The binder covers a patch of strands and loops on a DUF2147 domain-containing protein from a Gammaproteobacteria bacterium, where exposed hydrophobic side chains lie beside charged ones. Every structure and change in binding described here is computed, not measured.

Target sequence: MQPSRLRHVFIPAWVALGILASTPPPADAASPSPVGLWKTVDDKTGQARSHVRISEAAGVLTGRIELILELDKRDAKCLACSGEKKNQPITGMTILEGVRRHRSAMHWDGGNILDPNDGKVYRVRLTPQRDGRTLEVRGYLGPFYRNQYWVRVD

Starting binder, an 83-residue minibinder: MSGYFEGYDLEIEEARYLEDGTLRVRIYVSNEEFEIEARVYVDIKDDEVTSLKEENLTNNDVMEMEASEEVKEALKEIVRENV

Co-folded model of the target and the binder:
Amino acid sequence: MQPSRLRHVFIPAWVALGILASTPPPADAASPSPVGLWKTVDDKTGQARSHVRISEAAGVLTGRIELILELDKRDAKCLACSGEKKNQPITGMTILEGVRRHRSAMHWDGGNILDPNDGKVYRVRLTPQRDGRTLEVRGYLGPFYRNQYWVRVD
Amino acid sequence: MSGYFEGYDLEIEEARYLEDGTLRVRIYVSNEEFEIEARVYVDIKDDEVTSLKEENLTNNDVMEMEASEEVKEALKEIVRENV
């Protein structure tokens, strides 16, 4: 009598292994990437302001302030923020979220950046520069925008 | 108008000519979803946008802004129609 247990063959072996067999993605390690530790600068003074670490998980970038460089501001809190971030320490705060590589261009977008100075969230585009040492960070106010240029620490 | 402004509301609050012939236009920019309010100053001289600046209404900072050529042309047309 032929066993009717074809379900053992179909379910556990092929579908699970095919889904889990992903290739390592190291090819982007040799090209410019927003991932890493960045020194931010104040647009008005040109002075270094903070270190922001950009990391990637499952194709999504996040950015966290690791260090505020001005000693008298290291304990600063986001007074202008709303929600969970209101009055929270700025050091350690996630300010960049939801950013993904654009399919057809050499930039990352689709996400947002929080400015702790005004507590507002802006749409953002990240474009690593060809020198591998500079990151263009573009924040949008509707049709208008402003660029910052962050410098790689690491 | 709203299509290339992506859901932001723009309202011309004031327009005036400076001594050198520059037309300075003050625009209130808002979006409820992002809880944004800002004031943008557009200077137009000889049919060219010569300056874009934002006055941040939360902290009063004034910062230079940029726009695409498409947005600059749309701004000039809106100004022609309303000023």

Residues numbered above 100 belong to the target, and the rest to the binder unless stated otherwise. Each round edits the parent sequence, the best design so far. Edits come in pairs, so an outcome belongs to both together.

## Round 1: A38Q+E66V

The A38Q+E66V variant is predicted to bind much more weakly than the parent sequence. In the parent, strand residue Ala38 rests on Leu141, while loop residue Glu66 pairs its backbone with Tyr145 and hydrogen-bonds to Asn147. The variant has no reliable docked position. Glutamine may crowd a greasy contact, and valine has no polar side chain to offer Asn147.

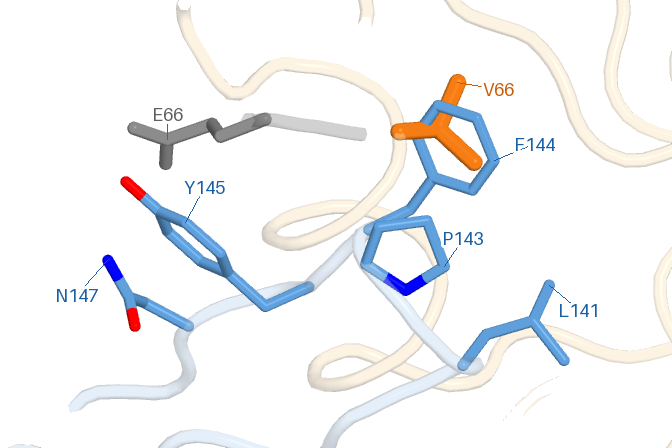
E66V overlaid on the earlier pose near Tyr145 and Asn147, with the old side chain gray, the new one orange and target residues blue. Each close-up shows one of several predicted models, with close polar atoms joined by dashes; the text goes by what most predictions agree on, which may be fewer bonds.

## Round 2: Y4S+L52I

Y4S+L52I is expected to improve binding, and becomes the parent sequence. Tyr4, in the first strand, only grazes Pro143, and serine makes no lasting contact. Ile52, in the fifth strand, keeps leucine's hydrophobic contact with Phe144. Elsewhere, Phe5 gains Gly142, Leu10 gains Pro143 and Phe34 gains Val121, although Ile36 loses Leu141. The benefit may come from how the neighbours settle.

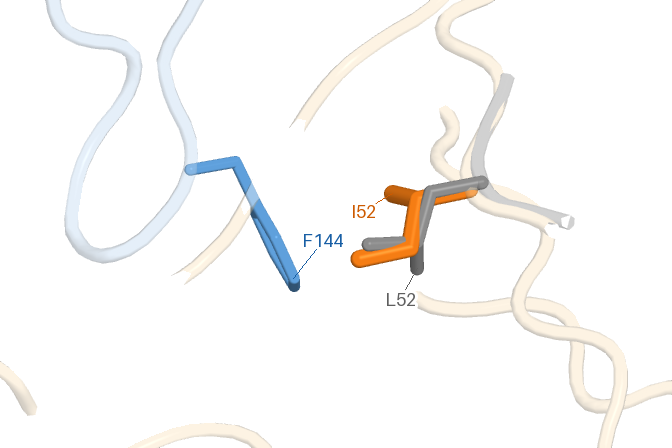
L52I beside the target's Phe144.

## Round 3: V29I+E64A

The V29I+E64A variant is predicted to bind far less tightly than the parent sequence. Val29, in the third strand, touches both Leu141 and Phe144, but the larger isoleucine keeps only Phe144. Ala64 trades glutamate's faint contact with Arg146 for packing and a backbone hydrogen bond with Tyr145. Meanwhile, Glu6 loses its salt bridge to Arg123 and Ile36 leaves Tyr122, so a local gain can accompany wider losses.

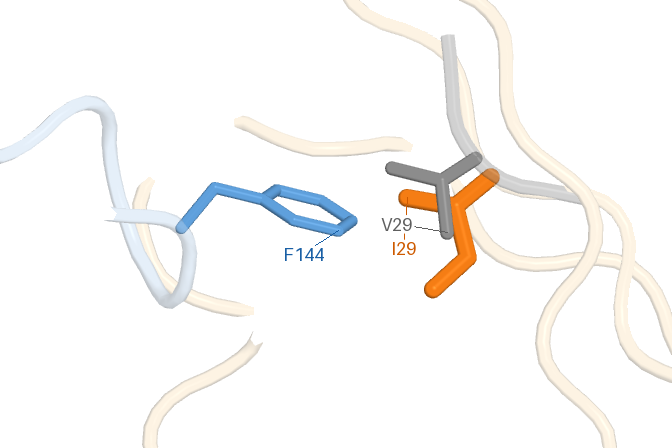
V29I near Phe144, with the old binder overlaid on the new pose.

## Round 4: Y8F+L10F

With Y8F+L10F, the binder is expected to bind much less tightly. Both positions lie in the second strand. Phe8 keeps tyrosine's contact with Gly142 and adds Leu141, but Phe10 loses leucine's hold on Pro143 and Phe144. Ile36 also leaves Lys120 and Tyr122. A rigid ring may fit poorly where leucine sits, despite being hydrophobic too.

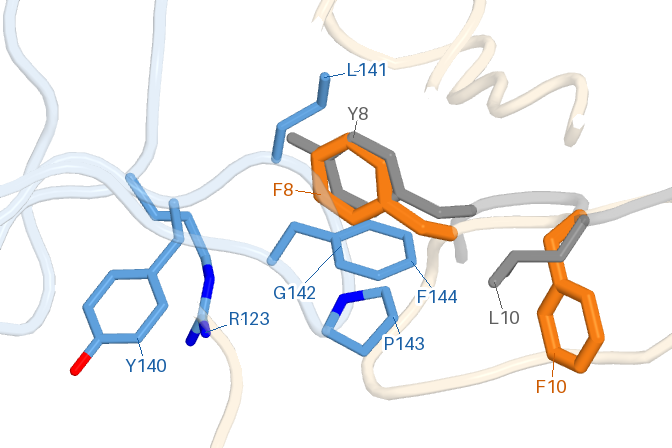
Y8F+L10F beside Arg123 and the target segment from Tyr140 to Phe144.

## Round 5: E54R+M65L

E54R+M65L raises the predicted affinity, and the parent sequence takes on both edits. In the fifth strand, arginine gives up glutamate's salt bridge with Arg146, hydrogen-bonds to Tyr122 and still lies against Leu141. Its long chain and polar tip suit this mixed surface. Loop residue Leu65 keeps methionine's contacts with Phe144 and Tyr145 but drops Leu141 and Arg146, and Asn56 loses its hydrogen bond to Asp118. With these losses, the contacts only partly explain the gain.

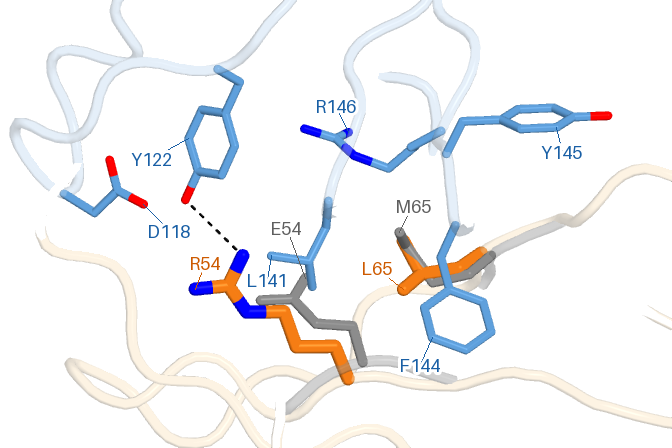
E54R+M65L near Tyr122, Leu141, Phe144, Tyr145 and Arg146.

## Round 6: L10T+L65W

L10T+L65W is predicted to make this a far looser binder than the parent sequence. In the parent, Leu10 covers Pro143 and Leu65 lies against Phe144 and Tyr145. The model cannot place the variant with confidence. Threonine offers less hydrophobic surface, while tryptophan may be too bulky for its site.

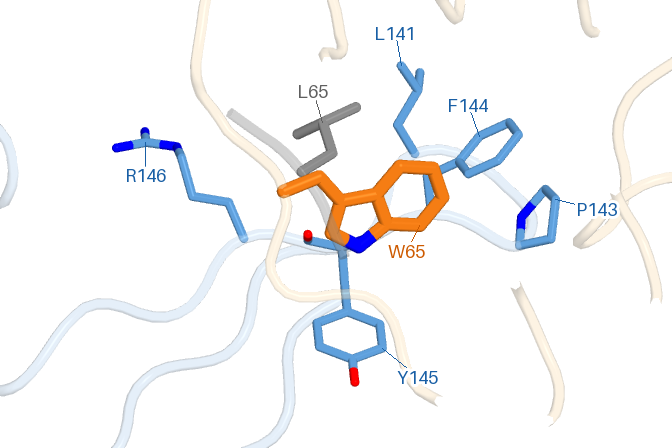
L65W overlaid on the earlier pose near Phe144, Tyr145 and Arg146.

## Round 7: E6D+F34D

For E6D+F34D, predicted binding is weaker than that of the parent sequence. Both edits fall in loops. The shorter Asp6 keeps the salt bridge to Arg123 but loses the backbone hydrogen bond. Phe34 spreads across Asn112, Val121 and Arg123, whereas aspartate holds none of them, plausibly because a small charged group cannot replace a broad ring.

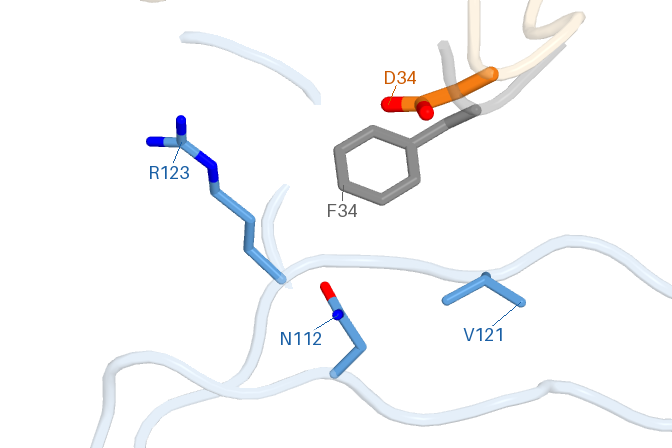
F34D near Asn112, Val121 and Arg123.

## Round 8: I36K+E66Y

I36K+E66Y is expected to weaken binding greatly. The binder adopts a different pose, in which neither new residue keeps a stable contact. Gone are the packing of strand residue Ile36 on Tyr122 and Leu141 and the bonds from Glu66 to Tyr145 and Asn147. Lysine's charge probably suits that hydrophobic spot poorly.

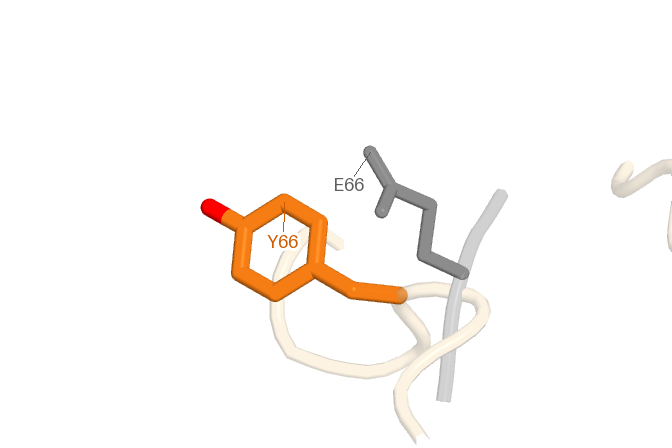
E66Y with the old binder overlaid on the new pose, and no target residue near enough to draw.

## Round 9: F5L+D61R

The F5L+D61R variant is predicted to bind less tightly than the parent sequence. Phe5, in the first strand, covers Gly142 and Pro143, but the smaller leucine reaches only Pro143. Position 61 swaps a glancing contact with the target's Lys44 for one with Asn117. The Glu6 salt bridge to Arg123 disappears, and Arg54 comes close to Lys120, where like charges may repel.

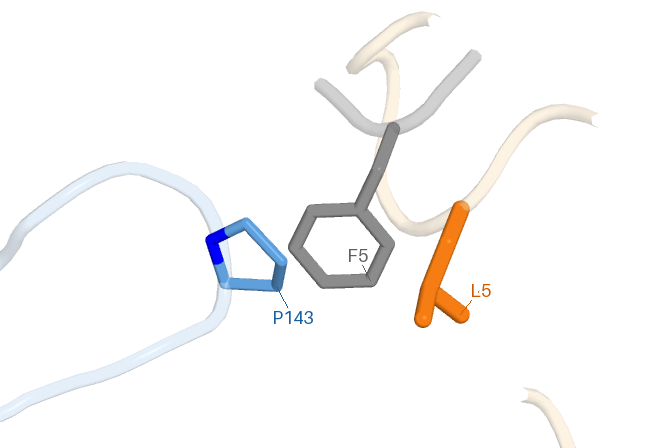
F5L beside Pro143, with the old binder overlaid on the new pose.

## Round 10: R54I+E66G

With R54I+E66G, the binder is expected to bind less tightly. Isoleucine cannot make arginine's hydrogen bond to Tyr122 and only brushes Leu141. Gly66 preserves the backbone bond with Tyr145 but loses the packing against it and the bond to Asn147. Backbone pairing thus survives without a side chain, while the other interactions appear to need one.

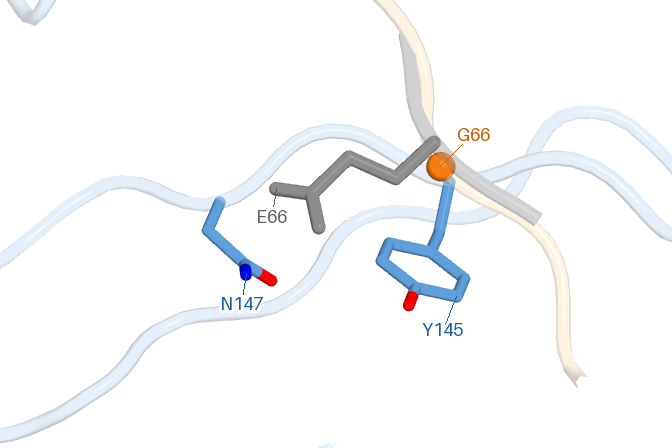
E66G near Tyr145 and Asn147.

## Round 11: L65E+E66Q

Under L65E+E66Q, the modelled affinity falls. Glu65 lies against Arg146 and abandons Phe144 and Tyr145, aromatic partners better matched to leucine. Gln66 keeps both the backbone bond and the packing with Tyr145, yet loses Asn147. Even this close relative of glutamate does not reproduce all its contacts here.

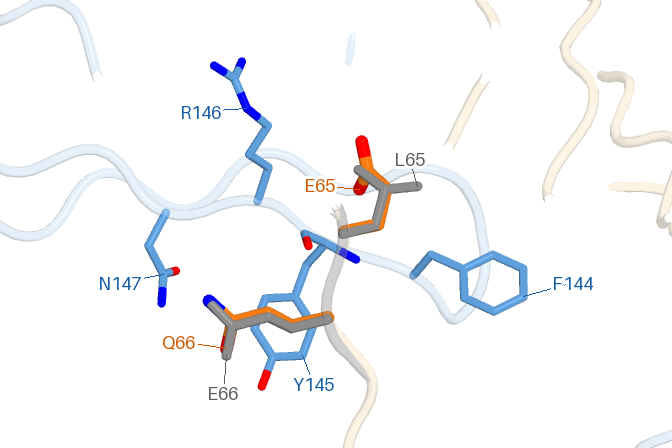
L65E+E66Q near Phe144, Tyr145, Arg146 and Asn147, with the old binder overlaid on the new pose.

## Round 12: E64D+E66F

E64D+E66F is expected to leave the binder much looser than the parent sequence, and no dependable pose emerges. Glu64, in the sixth strand, has only a marginal contact with Arg146, whereas Glu66 engages Tyr145 and Asn147. That makes phenylalanine, with no hydrogen-bonding side chain, the likelier cause, though the pair cannot prove it.

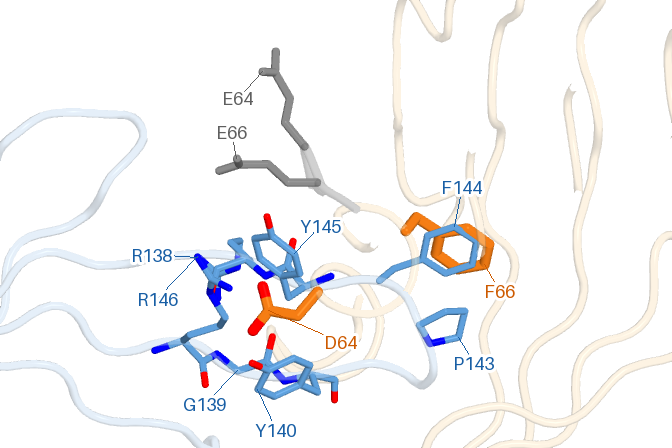
E64D+E66F overlaid on the earlier pose near Arg138, Tyr140, Tyr145 and Arg146.

## Round 13: A38F+R54K

The A38F+R54K variant has weaker predicted binding than the parent sequence. Phe38 extends alanine's contact with Leu141 to Gly142 and Phe144, but the binder shifts, separating Phe5 from Gly142, Glu6 from Arg123 and Leu10 from Pro143. The ring may act as a wedge. Lys54 retains the positive charge and the Leu141 contact, but not the hydrogen bond to Tyr122.

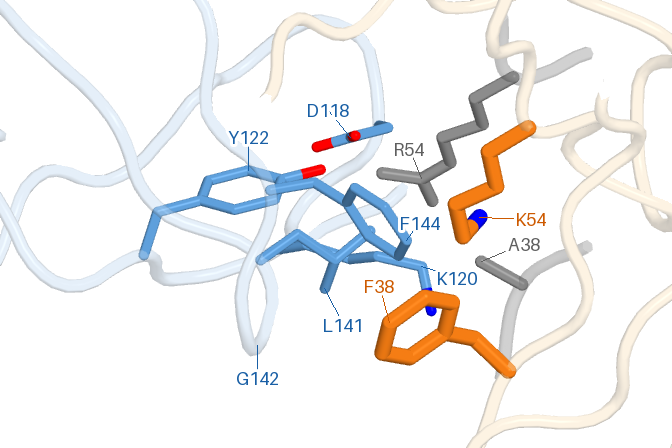
A38F+R54K near Tyr122, Leu141, Gly142 and Phe144.

## Round 14: F34E+L65F

F34E+L65F is expected to weaken binding. Glu34 replaces the ring's packing on Asn112, Val121 and Arg123 with a salt bridge to Arg123, while Glu6 loses its own bridge there. Phe65 adds Leu141 and Arg146 to leucine's contacts, but Phe5 comes away from Gly142 and Pro143. The new interactions apparently fail to repay those they replace.

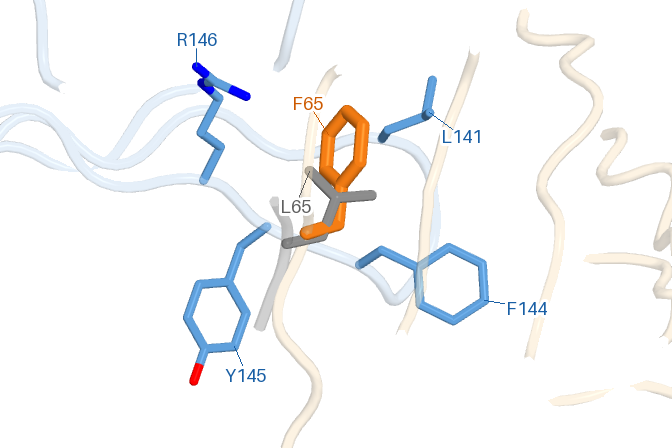
L65F beside Leu141, Phe144, Tyr145 and Arg146.

## Round 15: Y8F+F34E

As modelled, the Y8F+F34E variant holds the target less tightly than the parent sequence. Lacking tyrosine's hydroxyl, Phe8 stays on Gly142 but trades Leu141 for Pro143. Glu34 now finds no lasting partner, and the Glu6 salt bridge is lost again. Every acidic replacement of Phe34 so far has forfeited its packing, which suggests that the ring matters.

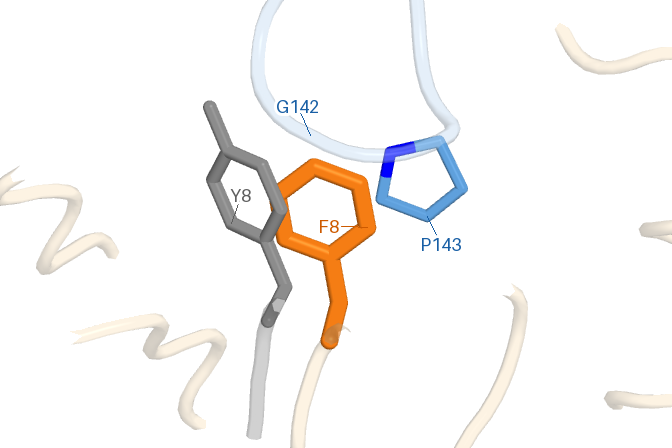
Y8F near Gly142 and Pro143, with the old binder overlaid on the new pose.

## Round 16: E6M+E35K

With E6M+E35K, the binder is expected to bind less tightly. The pose shifts, and uncharged Met6 settles on Tyr140, losing both the salt bridge and the backbone hydrogen bond to Arg123. Lys35, in the fourth strand, keeps glutamate's backbone bond to Lys120. Both edits make the binder less negative beside positive target residues, which may reduce attraction.

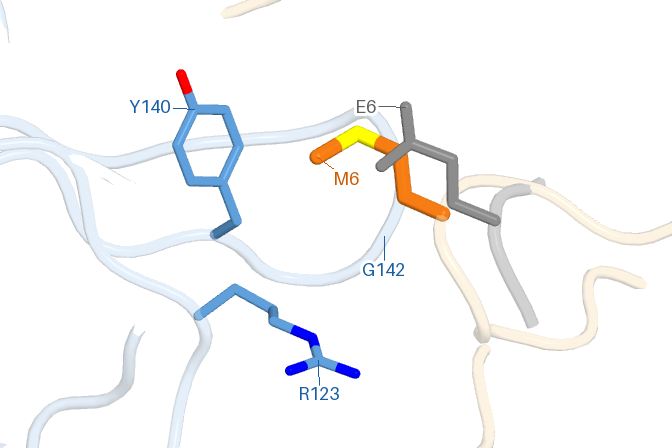
E6M near Arg123, Tyr140 and Gly142.

## Round 17: V40F+D61I

V40F+D61I lowers the computed affinity sharply. In the fourth strand, phenylalanine adds Leu141 to valine's contact with Phe144, while Ile61 loses aspartate's faint touch on the target's Lys44. The binder shifts and sheds the same contacts of Phe5, Glu6 and Leu10 as in round 13. Again, added bulk near the centre seems to pry one edge loose.

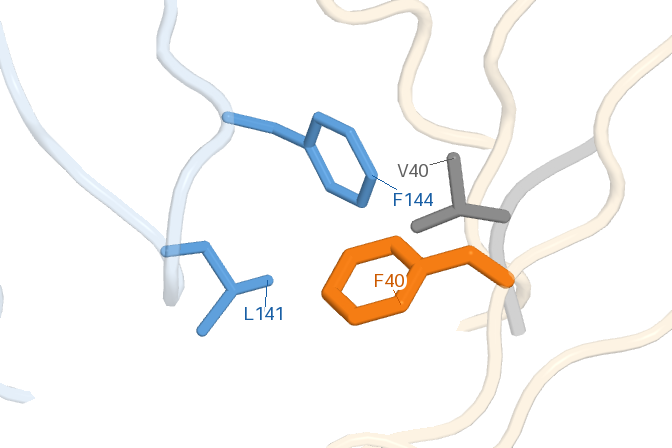
V40F beside Leu141 and Phe144.

## What the predictions favor

The best design is the round 5 variant, carrying Y4S+L52I+E54R+M65L. It has a confidently modelled interface and is predicted to bind far better than the starting binder.

Final sequence: MSGSFEGYDLEIEEARYLEDGTLRVRIYVSNEEFEIEARVYVDIKDDEVTSIKRENLTNNDVMELEASEEVKEALKEIVRENV

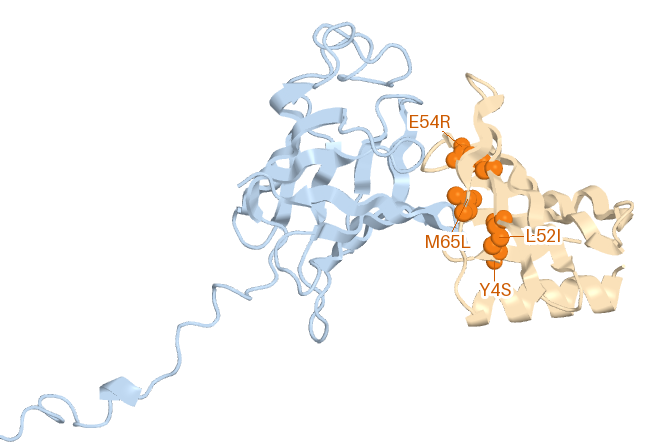
The final complex, with the target pale blue, the binder pale orange and the side chains changed from the start as orange spheres.

The predictions favor a close-fitting hydrophobic cover over the target segment from Leu141 to Phe144. On the binder, Val29, Ile36 and Ala38 meet Leu141, while Val40, Val42, Ile52, Leu65 and Leu75 meet Phe144. Phe5, Tyr8, Leu10 and Val71 cover the Gly142 and Pro143 turn. Small or medium aliphatic side chains suit the centre, with aromatic rings at positions 5, 8 and 34.

Around this core, the predictions favor glutamate at 6 for Arg123, arginine at 54 for Tyr122, and glutamate at 66 for Tyr145 and Asn147. Although no edit was tested alone, the pattern argues against large rings at 10, 38, 40, 65 or 66, against charges at 34, 36 or 65, and against gaining local contacts at the cost of those along the edge.